A minibinder against a WXG100 family protein from Nonomuraea

The surface this binder covers is made of neighbouring helices and the end of the target's chain, with aliphatic side chains down the middle and charged ones along the rims. The target is a WXG100 family type VII secretion target from Nonomuraea, and the binder is a 94-residue miniprotein. All structures and effects on binding here are computed, not measured, and may be mistaken.

Target sequence: MADLMTDMVPNPLYEALREAEQKITPLIENATRAIEQSYKEFHSGRIWVGPTAKLFDAQLELHRSRVVRAGADILEDIREKMAGLPRQVDEKQALALTRQYDLR

Starting binder: DEKELDEIIKALKNLDPSNFKAKNEGGDSSLSVLAHIVIKQMEEAAETNKDPEDKREKIRAYYEILELFAKEDGDHRVDFHIEGNTLTIIVKKV

The two are predicted to dock like this:
């Protein structure tokens, strides 16, 4: 028989973060690919190189970099939060986390 | 979309961190926790980045990631609601 008198349950915040990590990773990869495709399509038809075309290229590349960086920051934050969380908590703590993060 | 982004950036400039909220109206827990992460990243970008254009584009990237996730994760919807100095991200299941 278990020694524990407490009702330990899976940490709902940990589980929500794990699900978010699993779901967002392919979406960030798809977003990166979609932006790369738009960039490739813009370049595939360009014959004239002028100031306007060069400005558009710079803005597209900067946007791509920001999307990739934003995705990486989100995943890193998710992973750091998971690393600092217990996998199980008592029922009182589980309720508190559910309320704090609105995890229903 | 540019109009909504302008409103978000304006709200972020005027915010005390206590005025950022995420609210779950039928969305799943992974989207709710992601909304909390995204709003914190937007706040950091608004507070730390002095280049207005770079700041705007970083906030746009976070907005786009959240919208993409909400749409692909069971067809959820995300609303940004601004009242006074409070920015609320509301996640809903469609």
């Amino acid at each position: 028989m278990a020694d524990l008198m407490t009702d330990m349950v899976p940490n709902p915040l940990y589980e929500a973060l794990r699900e978010a990590e699993q779901k967002i990773t392919p979406l960030i990869e798809n977003a990166t690919r979609a932006i790369e495709q738009s960039y490739k399509e813009f370049h595939s038809g360009r014959i004239w190189v002028g100031p306007t075309a060069k400005l558009f290229d710079a803005q597209l590349e900067l946007h791509r970099s920001r999307v990739v960086r934003a995705g990486a920051d989100i995943l890193e934050d998710i992973r750091e939060k998971m690393a600092g969380l217990p996998r199980q908590v008592d029922e009182k703590q589980a309720l508190a986390l559910t309320r704090q993060y609105d995890l229903r | 979309d540019e109009k909504e982004l302008d409103e978000i950036i304006k709200a972020l400039k005027n915010l005390d961190p206590s005025n950022f909220k995420a609210k779950n109206e039928g969305g799943d827990s992974s989207l709710s926790v992601l909304a909390h992460i995204v709003i914190k990243q937007m706040e950091e970008a608004a507070e730390t980045n002095k280049d207005p254009e770079d700041k705007r584009e970083k906030i746009r990237a976070y907005y786009e990631i959240l919208e993409l996730f909400a749409k692909e994760d069971g067809d959820h919807r995300v609303d940004f609601h601004i009242e006074g100095n409070t920015l609320t991200i509301i996640v809903k299941k469609v």

The binder's second helix lies across target A16, L17, A20, I78 and Y101, and its third runs over target R66, V67, A70, I74, I24 and L27. Its first strand meets target D102. Each mutant is compared with the reference, the best design so far, and every edit is in the binder.

The first mutant is S30->A. This serine, early in the second helix, rests on target E19 and A20 and hydrogen bonds to target K23. Predicted affinity is about the same, so the starting design remains the reference. Alanine keeps the packing without the hydrogen bond, which suggests that the hydroxyl adds little.

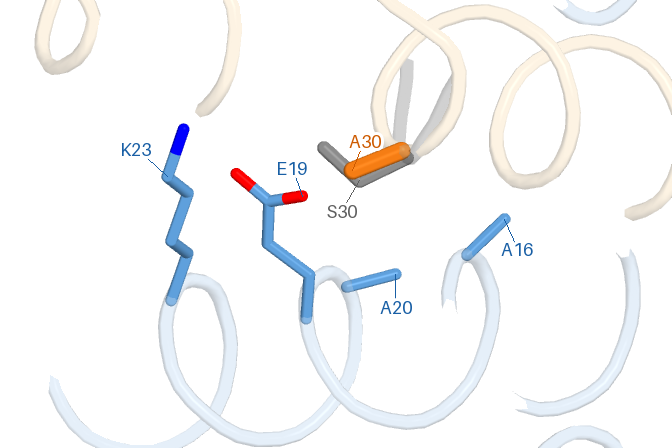
S30->A beside target A16, E19, A20 and K23, with the old side chain in gray, the new one in orange and the target's residues in blue. Only one of the repeated predictions is pictured each time, with dashes for its possible hydrogen bonds; some don't hold up in repeat predictions, and the text doesn't count them.

I37->V shortens a second-helix residue that sits against target D77 and I78. The model sees no real difference, and the edit is not kept. Valine touches target I74 and D77, apparently trading one hydrophobic neighbour for another.

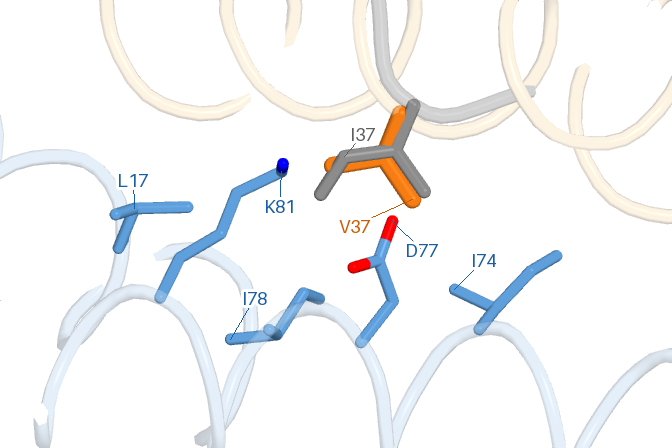
I37->V among target L17, I74, D77, I78 and K81.

One turn along, Q41->R replaces a glutamine that only grazes target D73 and D77. Predicted affinity is higher, and this mutant becomes the reference. The arginine lies against target D73 and I74 and forms salt bridges with both aspartates. Those sit a turn apart on one helical face, and a long, positively charged side chain probably suits them better than a shorter neutral amide.

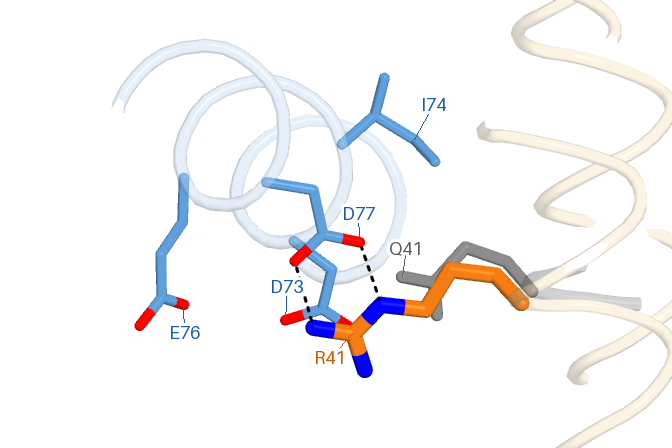
Q41->R facing target D73, I74, E76 and D77.

R77->K alters a residue of the binder's second strand that has no lasting contact with the target. The prediction is essentially unchanged, and the reference stands. Lysine stays clear of the target too. Binder R41 loses its salt bridge to target D73 here, a hint that this pairing is dispensable.

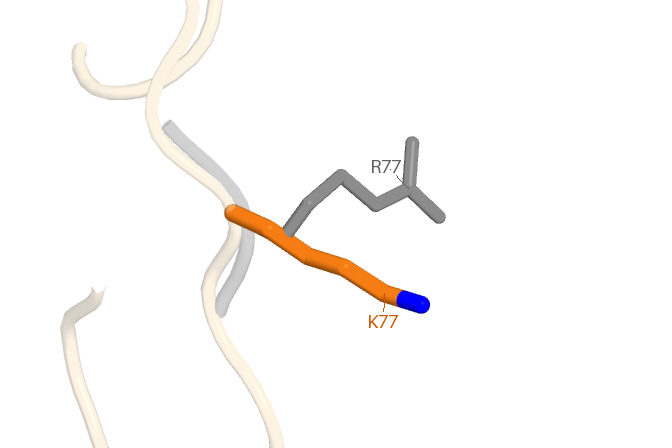
R77->K, with no target residue near enough to draw.

D73->E lengthens the binder's own D73, a loop residue that touches target K23 and forms a salt bridge with it. The edit is predicted to be tolerated, without benefit, and is left behind. Glutamate still leans on the lysine but loses the salt bridge. Such exposed ion pairs are often worth little, since water competes for both charges.

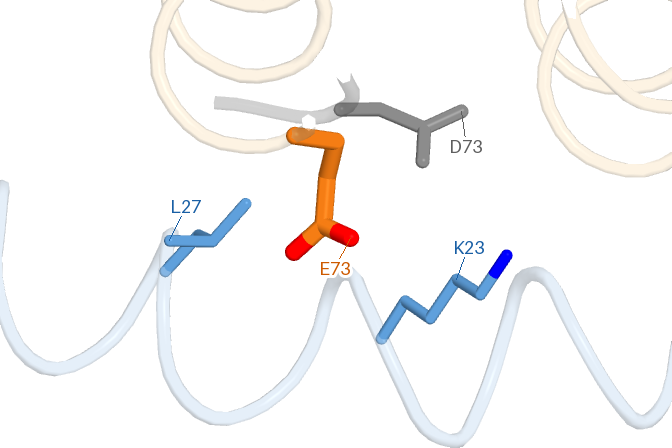
Binder D73->E near target K23 and L27.

S29->F/R41->H changes both ends of the second helix, where S29 touches target L103 and R41 pairs with target D73 and D77. This mutant comes out behind in the prediction and is dropped. Phenylalanine settles among target P12, A16, T98, Y101 and D102, while histidine hydrogen bonds to target D77 but makes no salt bridge. Binder N24 loses a backbone bond to target D102, and binder S30 its bond to target K23. Losing the arginine's charge is a plausible cause, but the bulky ring may also disturb the fit.

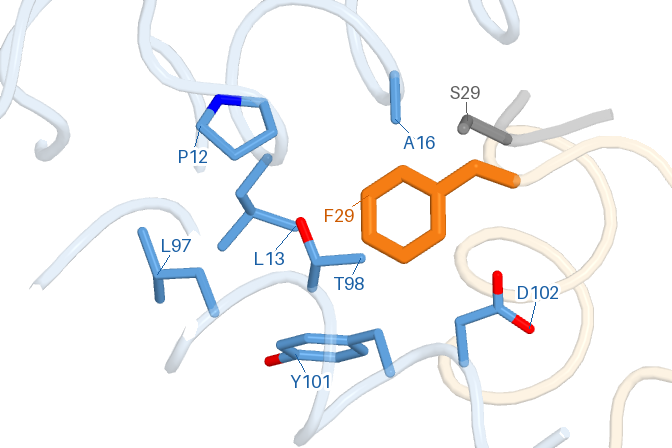
S29->F among target P12, L13, A16, L97, T98, Y101 and D102.

In A22->V/V33->A, the first-strand alanine just brushes target D102, and the second-helix valine presses on target A16, L17 and Y101. The result is a predicted gain, and both edits join R41 in the new reference. V22 still hardly reaches the target, while A33 keeps target A16 and L17 and lets go of Y101. Binder I37 now reaches target L17, and binder I65 regains target I74. A smaller residue at 33 may let the helices seat more snugly, although neither edit is tested alone.

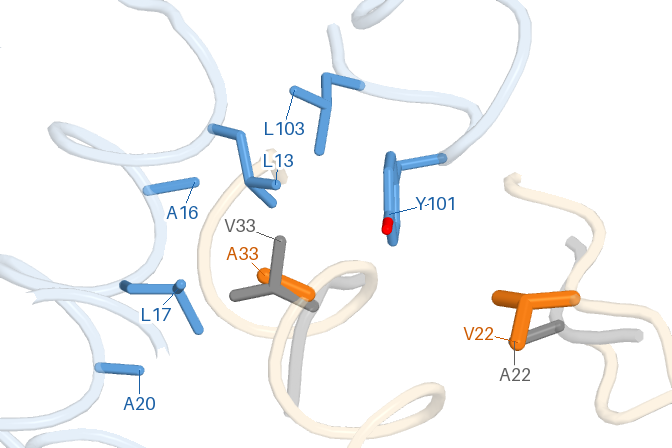
V33->A and A22->V, with target L13, A16, L17, A20, Y101 and L103.

Next is S29->P/E83->D. In this reference S29 touches target L103 and hydrogen bonds to the backbone of target R104, and E83, on the second strand, has no stable partner on the target. The pair is neutral in the prediction and is not adopted. Proline keeps the L103 contact without the bond, and D83 stays off the interface. The start of a helix is one place where proline usually fits.

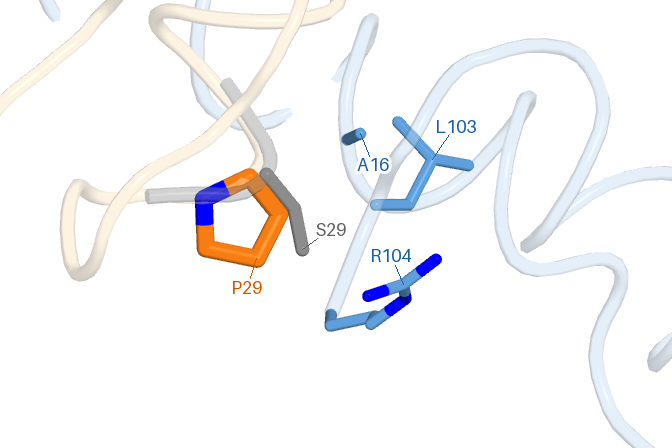
S29->P beside target A16, L103 and R104.

S29->P/I82->P combines the same replacement of the serine on target L103 with an edit to a second-strand isoleucine outside the interface. Predicted affinity barely moves, and the reference holds. P29 again touches target L103, and P82 makes no lasting target contact. Binder N24 and S32 each lose a bond to the target's terminal backbone at no evident cost. Proline generally disrupts strands, so I would not read this as reassurance about the fold.

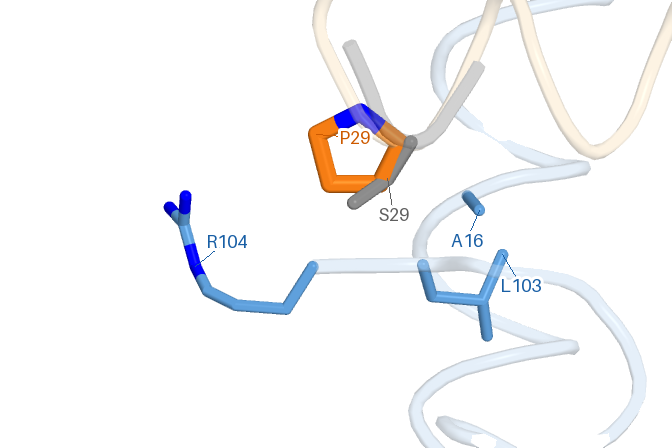
S29->P, from the mutant also carrying I82->P, near target A16, L103 and R104.

E47->R reverses a charge on the second helix, at a position that does not engage the target. By the model, the mutant is about as likely to bind as the reference, which stays. This arginine finds no partner, so the benefit at 41 probably reflects placement more than overall charge.

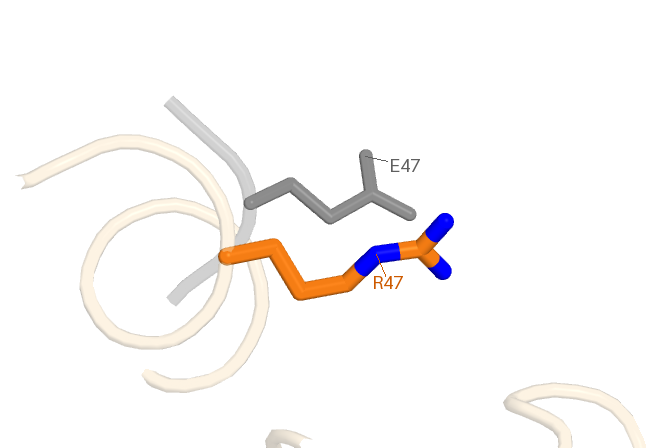
E47->R, with no target residue within drawing range.

N24->G/D73->L removes two polar side chains. Binder N24 hydrogen bonds with target D102 and touches target R104, and binder D73 pairs with target K23. There is no appreciable predicted gain or loss, and neither edit is kept. Glycine leaves the target, but binder V22 takes up a backbone bond to target D102, perhaps compensating. Leucine lies against target K23, further evidence that this binder position can do without a charge.

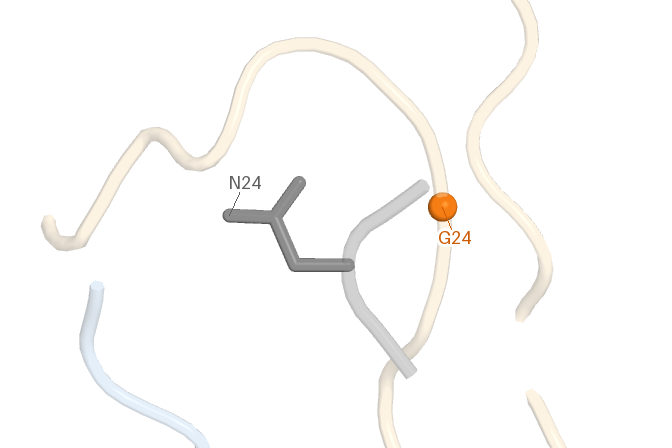
N24->G, with the old binder laid onto the new pose and no target residue close enough to show.

H36->Q/Y62->N replaces two rings. H36, on the second helix, rests on target Y101, while Y62, on the third, covers target A70 and I74 and hydrogen bonds to target D73. Predicted affinity is lower, and the mutant is discarded. Glutamine still meets target Y101, but asparagine scarcely reaches A70 and I74. Binder V38, E64 and I65 also lose contacts along that target helix. I suspect the missing tyrosine, which leaves a hydrophobic patch poorly covered, though H36->Q could contribute.

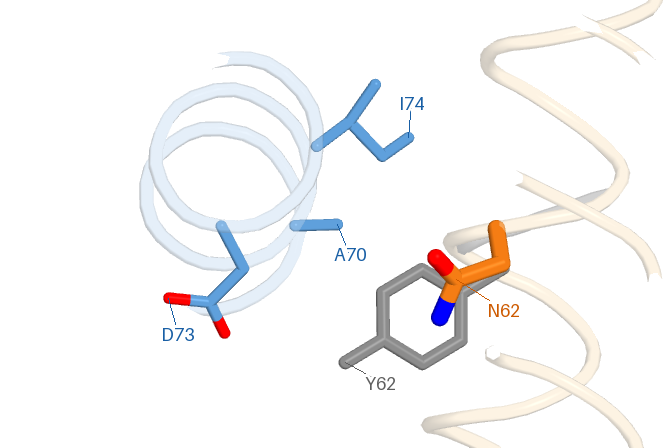
Y62->N opposite target A70, D73 and I74.

D54->W puts a large aromatic on the third helix, where the aspartate now only skims target R66. It comes out level in the prediction and is not carried forward. Tryptophan makes no persistent target contact, so its extra surface seems to go unused.

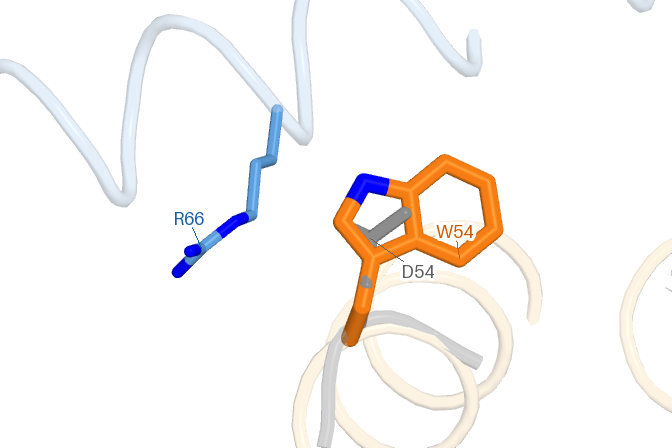
D54->W near target R66.

S29->P is then tried alone, replacing the serine that contacts target L103 and the backbone of R104. The model rates it much like the reference, which is retained. Proline touches both residues without hydrogen bonding, supporting the idea that the serine's bond is optional.

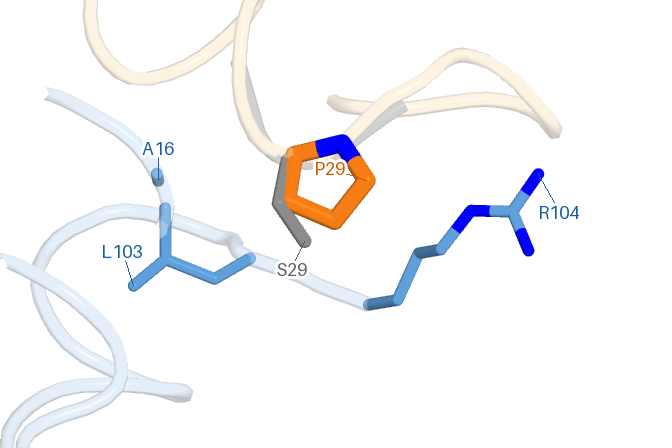
The single edit S29->P with target A16, L103 and R104.

A61->P falls within the third helix, where alanine sits against target R66 and V67. The edit is predicted to be damaging and is set aside. Proline touches target R66 and A70 instead, and binder R41, I65 and F69 lose packing on target D77, G71 and A20, respectively. Proline has no amide hydrogen to donate, so in mid-helix it probably distorts the backbone that positions these side chains.

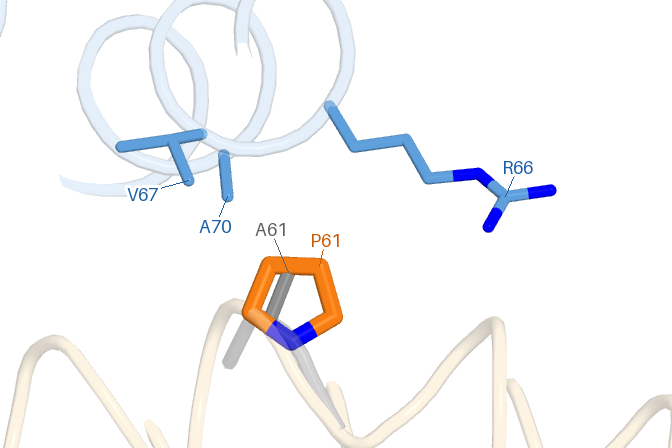
A61->P against target R66, V67 and A70.

L66->F enlarges a third-helix residue with no regular target contact. Predicted binding stays about where it was, as does the reference. Phenylalanine does not reach the target either. The backbone bond to target D102 passes from binder N24 to V22, suggesting that this edge has more than one workable arrangement.

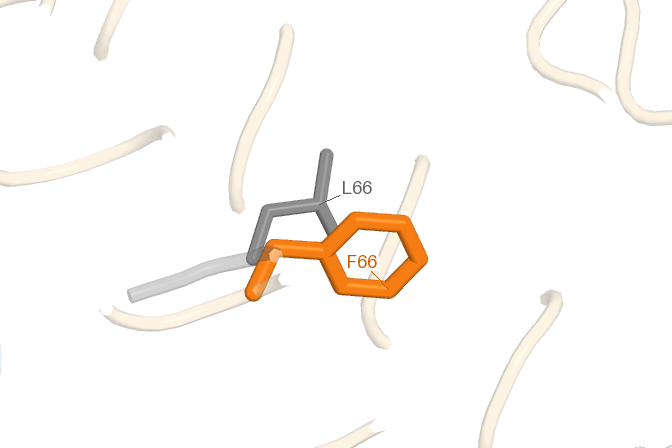
L66->F, with no target residue close enough to appear.

I37->V returns on the current reference, where the isoleucine touches target L17, D77 and I78. It is predicted to be tolerated but brings no advantage, so isoleucine stays. Valine sits on target I74 and I78, and either branched hydrophobic residue appears adequate.

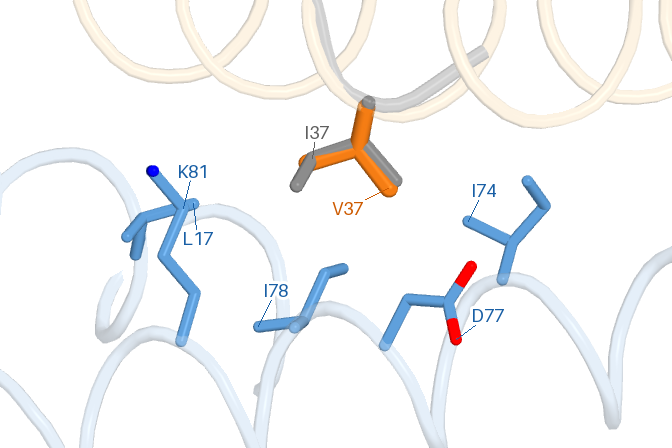
I37->V on the current reference, amid target L17, I74, D77, I78 and K81.

D28->Y/E57->L replaces two binder acids. D28, in the loop before the second helix, forms a salt bridge with target K23, and E57, on the third helix, lies against target R66. This mutant is less likely to bind, by the model, and is not kept. Tyrosine makes only glancing contact with K23, leucine still rests on R66, and binder S30 loses its bond to K23. Removing negative charge beside two basic residues is a reasonable explanation, but the two edits cannot be separated.

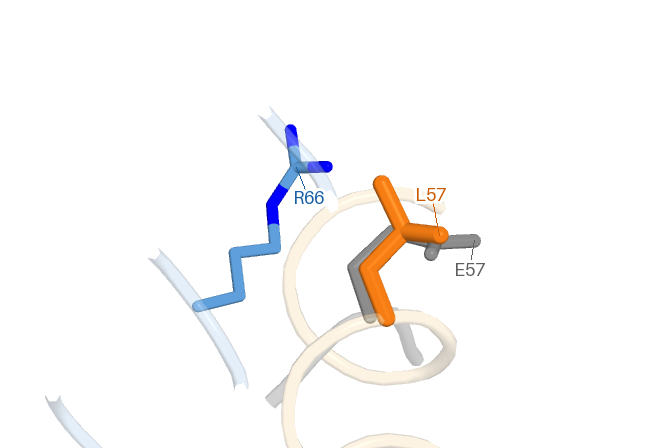
E57->L next to target R66.

S29->N/F69->L changes the serine beside target L103 and R104 and a third-helix phenylalanine that spans target A20, K23 and I24. The prediction is close to a tie, leaving the reference in place. Asparagine preserves the bond to the backbone of target R104. Leucine gives up target A20 but holds K23 and I24, so an aromatic ring seems unnecessary here.

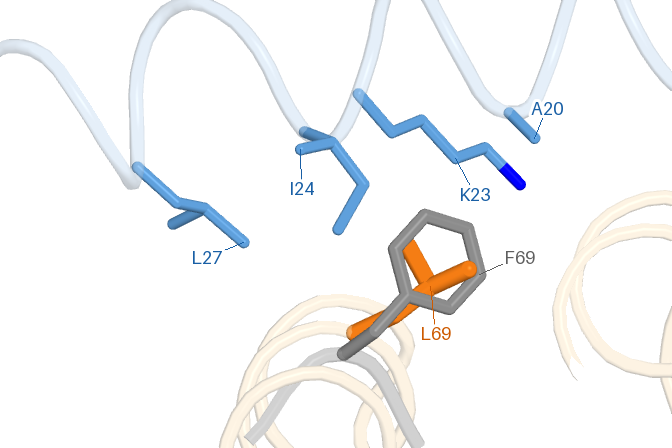
F69->L among target A20, K23, I24 and L27.

The best design overall carries A22->V/V33->A/Q41->R. It comes out far ahead of the start in the prediction, and its interface is modelled with confidence.

Final binder: DEKELDEIIKALKNLDPSNFKVKNEGGDSSLSALAHIVIKRMEEAAETNKDPEDKREKIRAYYEILELFAKEDGDHRVDFHIEGNTLTIIVKKV

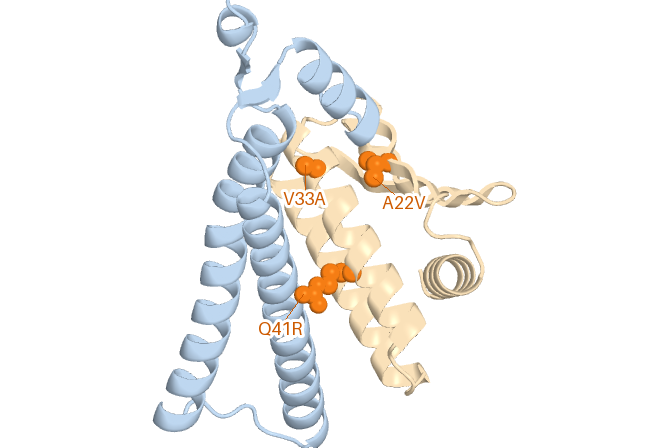
The whole final complex, with the target in pale blue, the binder in pale orange and the side chains that differ from the start as orange spheres.

For this target, the predictions favor two intact binder helices laid over its hydrophobic stripe. On the second helix, they favor arginine at 41 facing target D73 and D77, the only gain traced to a single edit. They also favor alanine at 33 against target A16 and L17, with the caveat that it arrived with valine at 22. Position 37 takes isoleucine or valine. On the third helix, the preferred pattern is alanine at 61, tyrosine at 62 over target A70 and I74, and phenylalanine or leucine at 69 over target I24. Binder I65 packs in the middle of this face but was never varied.

At the rims, the predictions favor keeping binder D28 and E57 near target K23 and R66, although the evidence covers only the pair. The polar contacts of binder 24, 29, 30 and 73 look replaceable, and edits away from the interface bring no predicted gain. They argue against proline at 61 and, less certainly because each came with a second edit, against a short polar residue at 62, histidine at 41 or a bulky aromatic at 29.